The target is a putative head-tail adaptor from Rhodobacterales.

Target sequence: MRTPRLSRRLRLEAPIHAPDGSGGFTKGWFELGALWAEVAPAGPRLAAQPGAIETKLPLKVTVRAAPYGSPSRPEPGQRFRDGARVFPIASVADDAAGRFLLCLAHEEAAL

Starting minibinder: LLSLRNAREKLEEFLRSQGEHEARYRVIRADPRRGNYEFEVRTPRGRYLVRFIEGEMYLRPLPQ

Predicted structure:
């Protein structure tokens, strides 16, 4: 892997989903911290198969490695945020040398 | 449309659910026309800005 250019500052957020005491839920996001990242398309794109609806562009978000349990370590189910742009995280993997985390994500509008 | 009372109730229930029984909070900003509210929350673990925007809760740690 070439050395990634970690030039974009992103916020890392964990989801809030808590009972509100009346049968509903309080939803939202808790900011865990900021990270420097590279955001790029995730490998070669595949065209949608006939009859399928492709709704999201897969992205690779690369950050510096962090220990398990670190508050700034990305995890599946969390998201990156850049202003109004949000990138939910589907998976996280170390690179071969253990220097970076490779996060599979996609861009989605904030609600 | 979220009222200030309902925002306080949601914040209090959230803090209880997180085991924050010694938390204190104050309203920093209220915009009832849009249903947006900001609270400063102080707990033994730290200070937080809590914002309600369009019915969702956004929680950010503040510097000590």

All structures and binding effects described here are computed predictions rather than measurements.

The first step is Met57Asp, in strand 4 of the binder. The methionine rests against the target's Ile16 and Thr26, while its backbone hydrogen-bonds to that of Lys27 and Trp29. With this substitution, predicted binding drops sharply. The variant cannot be placed on the target with confidence, probably because a short, charged side chain gives up the nonpolar contact and is costly to strip of water beside an isoleucine.

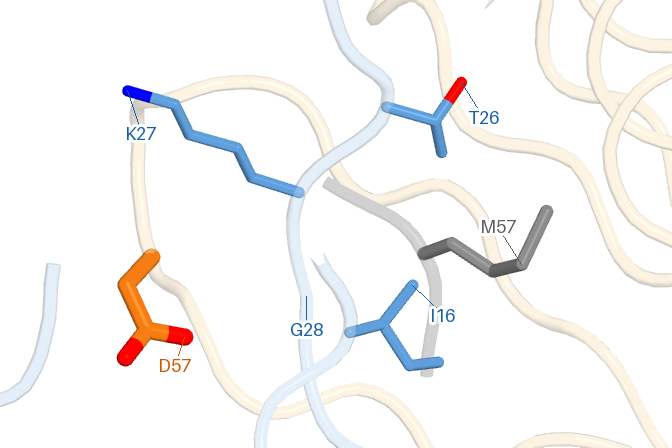
Met57Asp laid onto the earlier pose near target Ile16, Thr26 and Lys27, with the old side chain gray, the new one orange and target residues blue. Throughout, dashed lines are the polar contacts of just the one model drawn; the text goes by what most predictions agree on, which may be fewer bonds.

The starting design remains the current lead, and the next step is Glu13Lys in helix 1, where the glutamate lies against the target's loop residues Asp20 and Gly21. Predicted affinity goes far down, and no reliable binding mode emerges. Charge alone would favor a lysine near Asp20, so the contacts do not explain this. The long cationic side chain may crowd the loop or disturb the salt bridge that the binder's Lys10 makes there.

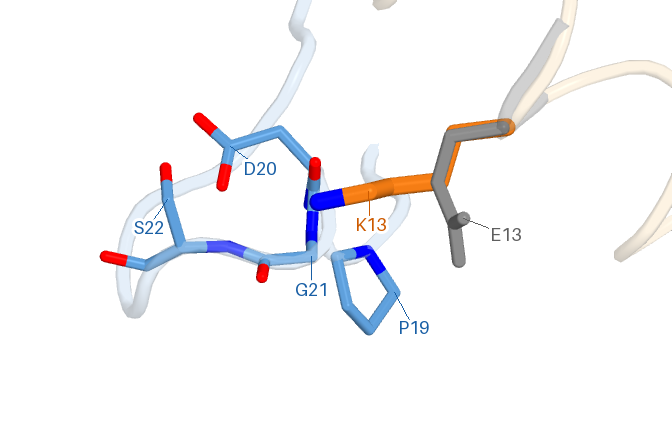
Glu13Lys laid onto the earlier pose, beside target Pro19, Asp20, Gly21 and Ser22.

Met57Tyr puts an aromatic ring in place of the methionine that contacts target Ile16 and Thr26. The modelled interaction is greatly weakened, leaving no trustworthy complex to inspect. A plausible reading is that methionine can bend to fit beside the paired strands, whereas a broad, rigid ring cannot.

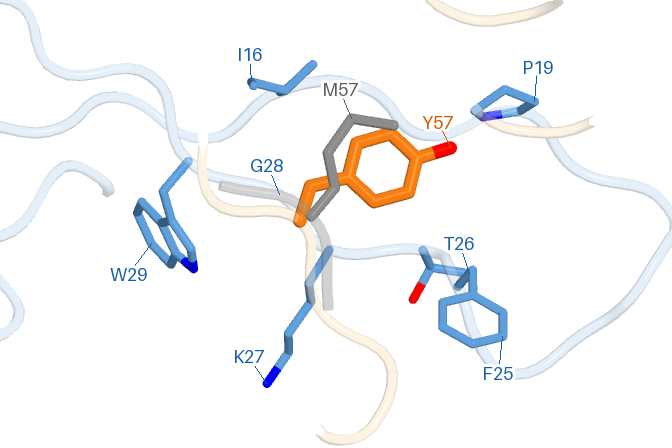
Met57Tyr among target residues including Ile16, Pro19, Phe25, Thr26 and Trp29.

Two residues along, Leu59Pro replaces a leucine that leans on the target's Phe30 and makes main-chain hydrogen bonds with Trp29 and Glu31. The computed strength of binding shrinks drastically, and the binder's placement becomes uncertain. Proline has no amide hydrogen to donate and its ring restricts the backbone, so it likely breaks the pairing between strand 4 and the target's strand.

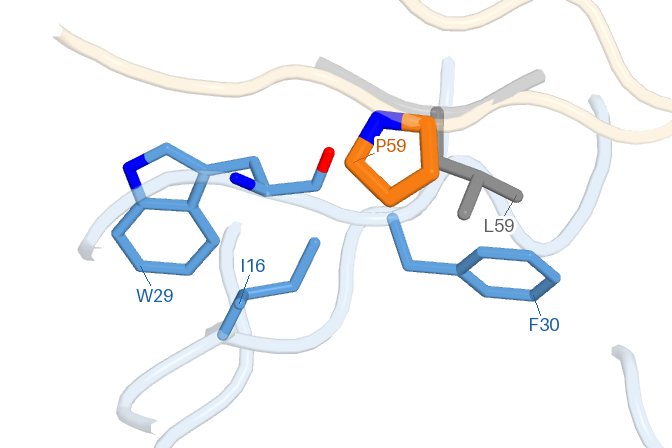
Leu59Pro superposed on the earlier pose, with target Ile16, Trp29 and Phe30.

Met57Glu exchanges the methionine lying on target Ile16 and Thr26 for an acidic residue of similar reach. Predicted binding falls steeply, again without a dependable model of the complex. Since the extra methylene does not rescue what aspartate loses, the trouble with these two seems to be the carboxylate in a largely nonpolar site, more than length.

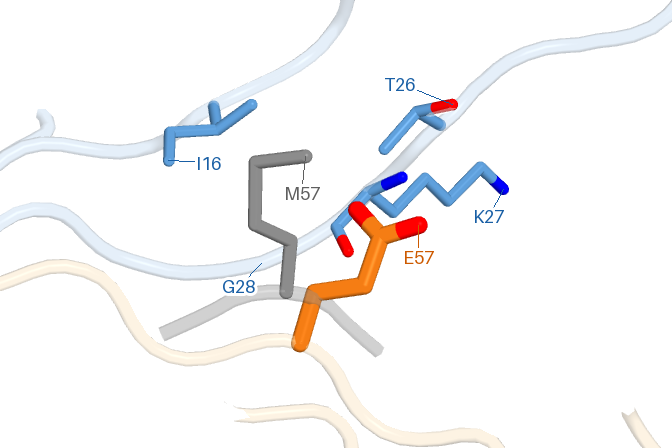
Met57Glu superposed on the earlier pose, with target Ile16, Thr26, Lys27 and Gly28.

Back in helix 1, Phe14Tyr adds a hydroxyl to the ring that sits against the target's Ile16 and Ala18. Expected affinity goes down by a wide margin, and no convincing bound arrangement is found. Neither of those target side chains can hydrogen-bond, so the hydroxyl may be buried without a partner, or there may simply be no room for it.

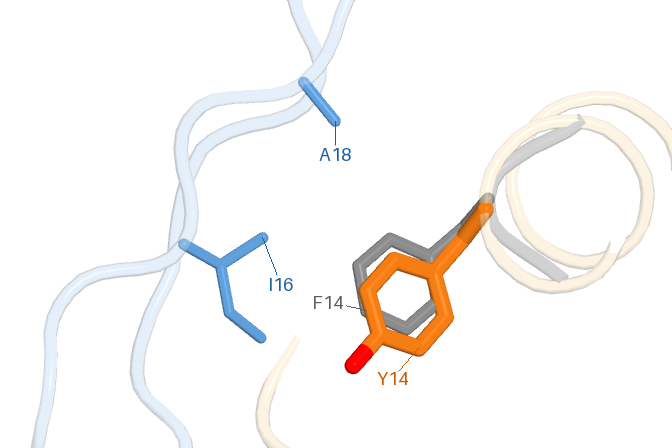
Phe14Tyr laid onto the earlier pose, next to target Ile16 and Ala18.

Still on the starting design, the next step is Arg60Thr in strand 4. The arginine touches the target's Glu31 and also comes close to its Arg11. In this variant the predicted interaction is strengthened, and it becomes the current lead. Thr60 only grazes Glu31, but the close approach of two positive charges is gone, and that relief appears to outweigh the lost contact. Threonine's β-branched side chain also suits a strand, which may help.

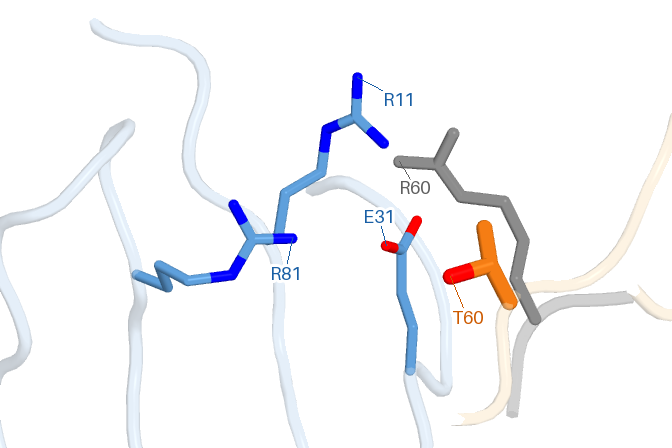
Arg60Thr with target Arg11, Glu31 and Arg81.

On that background, Glu13Ala trims the helix 1 glutamate that meets target Asp20 and Gly21. The modelled strength of binding grows, so Ala13 joins Thr60 in the current lead. The alanine still touches Asp20, though no longer Gly21. It favors a helix and removes a negative charge from beside the aspartate. Lysine also removes that charge and fares badly, however, so the likelier lesson is that a small, neutral residue sits best against this loop.

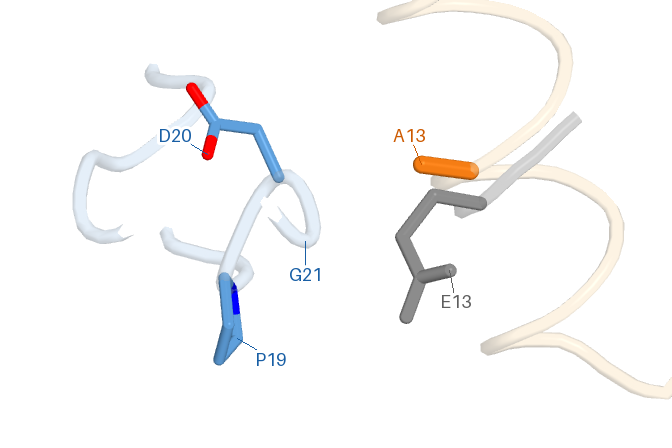
Glu13Ala beside target Pro19, Asp20 and Gly21.

Leu59Glu places an acid where the leucine covers target Phe30 and pairs through its backbone with Trp29 and Glu31. Predicted binding drops heavily, and the current lead is unchanged. The binder docks differently, with Glu59 against the target's Ile16 and its backbone hydrogen-bonded to that of His17. Glutamate, unlike proline, could still make the original backbone bonds, which suggests that the pairing also depends on a nonpolar side chain over Phe30.

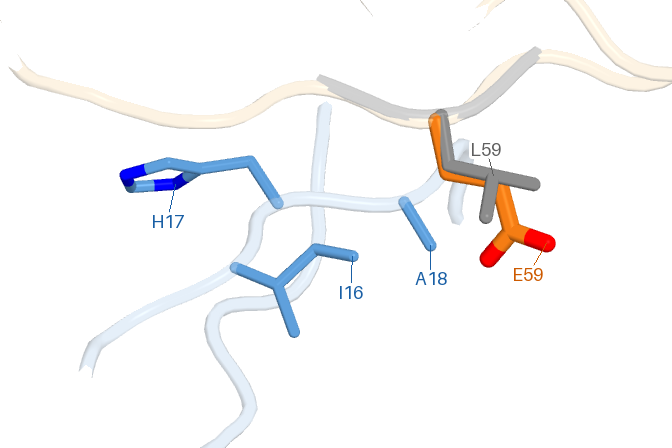
Leu59Glu with the earlier binder laid onto the new pose, near target Ile16, His17 and Ala18.

Leu59Val swaps the same leucine, on target Phe30, for a shorter, β-branched residue. Predicted affinity goes up, and Val59 is carried forward with Ala13 and Thr60. The valine keeps both the Phe30 contact and the backbone bonds to Trp29 and Glu31, so the contacts themselves do not account for the gain. Valine's strong preference for β structure may steady the strand in its pairing conformation while keeping the position nonpolar.

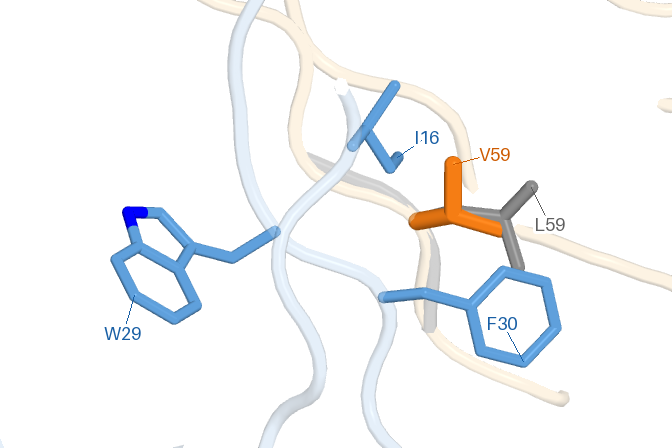
Leu59Val with target Ile16, Trp29 and Phe30.

Lys10His alters the helix 1 lysine that forms a salt bridge with the target's Asp20. The computed interaction is much weakened. His10 still reaches Asp20, but the salt bridge is lost. Histidine is shorter and mostly uncharged at neutral pH, and so is presumably a poor substitute for an ammonium group facing a carboxylate.

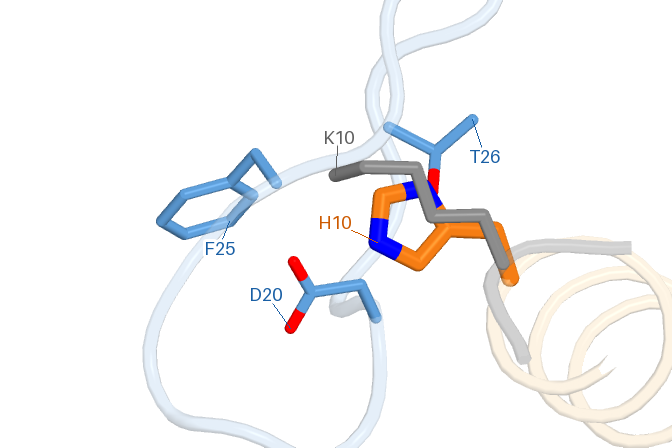
Lys10His with target Asp20, Phe25 and Thr26.

Lys10Met replaces that same partner of target Asp20 with a neutral side chain of similar shape. The predicted strength of binding shrinks severely, and the current lead keeps its lysine. Met10 lies against the target's Asp20 and Thr26, and the binder's Pro61 picks up a contact with Phe30, yet the added packing does not compensate. Taken with histidine, this points to the positive charge as what matters at position 10.

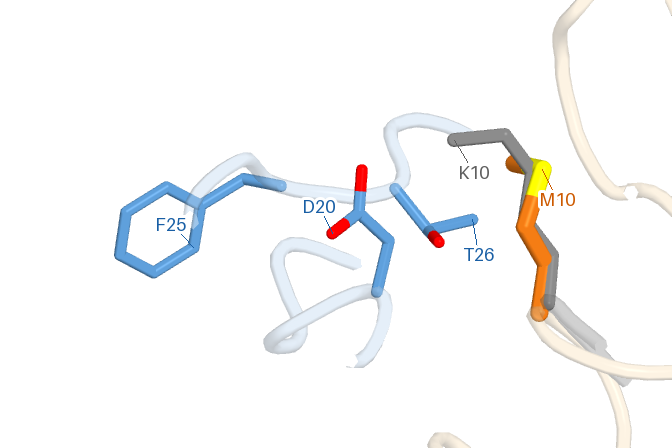
Lys10Met with target Asp20, Phe25 and Thr26.

Met57Val brings β-branching to the strand 4 position that contacts target Ile16 and Thr26. Modelled binding drops, though less than with the earlier substitutions here, and methionine stays. Val57 retains both contacts and the backbone bonds to Lys27 and Trp29, so no missing partner explains the loss. Valine is probably nonpolar and compact enough to be accommodated, but too short to fill the site as well as methionine.

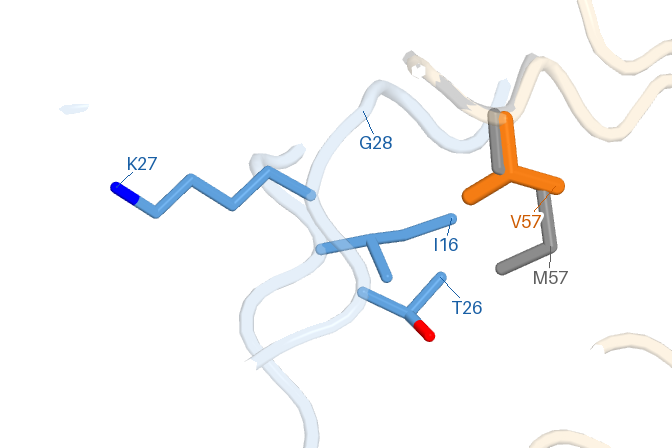
Met57Val with target Ile16, Thr26, Lys27 and Gly28.

Phe14Ala removes the helix 1 ring, which in the current lead rests on target Ile16. Predicted affinity stays about the same, and the substitution is not carried forward. Ala14 only brushes the target's Ala18 and Pro19, while new contacts form between binder Ser17 and target Pro19 and between binder Pro61 and target Phe30. These may offset the missing ring. The position seems to tolerate lost bulk better than an added hydroxyl, although the tyrosine variant has a different background.

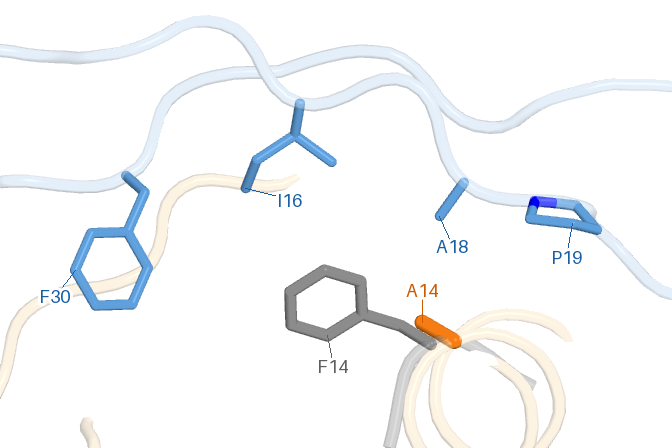
Phe14Ala with target Ile16, Ala18, Pro19 and Phe30.

Glu56Asp shortens the acidic strand 4 residue lying alongside the target's Lys27. The modelled interaction is essentially preserved, and the current lead keeps Glu56. Asp56 still touches Lys27, although the binder's Met57 loses its contact with target Ile16, at no evident net cost. Either acid apparently serves next to this lysine.

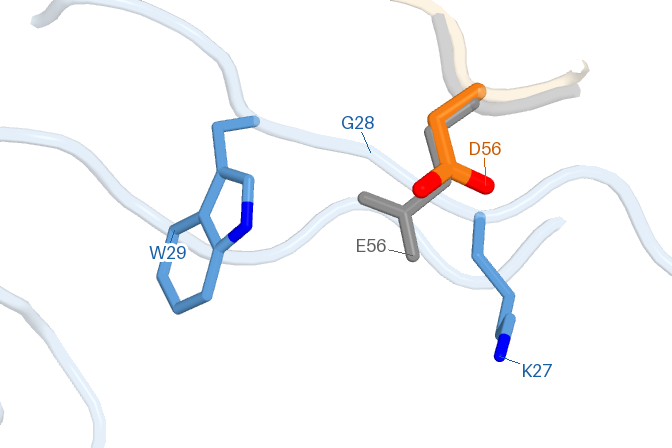
Glu56Asp with target Lys27, Gly28 and Trp29.

Tyr58Phe takes the hydroxyl off the strand 4 tyrosine that sits on the target's Trp29. The predicted strength of binding persists at about the same level, so the current lead stands. Phe58 meets Trp29 as the tyrosine does, suggesting that the ring provides the contact and the hydroxyl adds little.

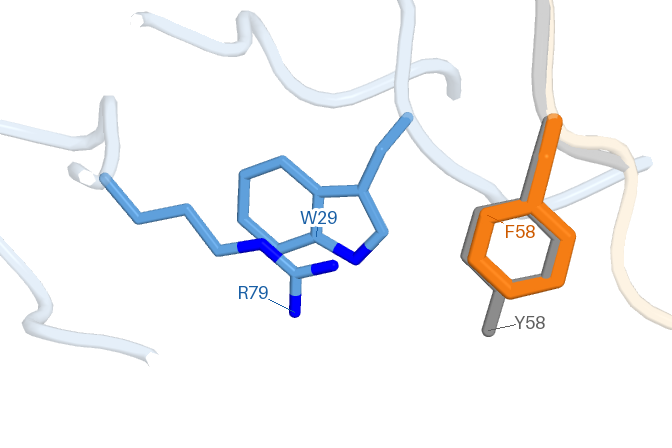
Tyr58Phe with target Trp29 and Arg79.

The best design of the series is Glu13Ala/Leu59Val/Arg60Thr, which ranks far above the start in predicted binding and has a confidently modelled interface.

Its sequence: LLSLRNAREKLEAFLRSQGEHEARYRVIRADPRRGNYEFEVRTPRGRYLVRFIEGEMYVTPLPQ

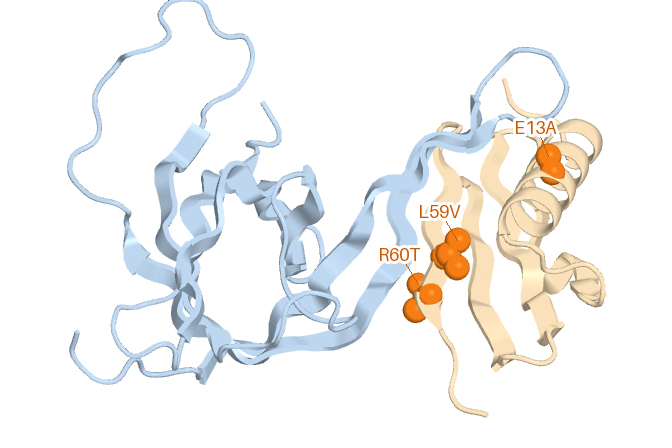
The whole final complex, with the target pale blue, the binder pale orange and the side chains that differ from the start as orange spheres.

For this target, the predictions favor a binder that pairs strand 4, through the backbone of positions 57 and 59, with the target's Lys27, Trp29 and Glu31. Position 57 does best with a flexible, nonpolar methionine against target Ile16 and Thr26; valine is poorer, and acids or tyrosine far poorer. Position 59 needs a nonpolar side chain over target Phe30, with valine preferred to leucine, and proline and glutamate to be avoided. At position 60, near the target's Arg11, neutral threonine is favored over arginine. Either acid serves at 56, and either tyrosine or phenylalanine at 58.

On helix 1, the predictions favor a lysine at position 10 to form the salt bridge with target Asp20, which neither histidine nor methionine replaces. Position 13 does best with a small, neutral alanine against the same loop, and lysine should be avoided there. Position 14 accepts phenylalanine or alanine, but tyrosine is strongly disfavored.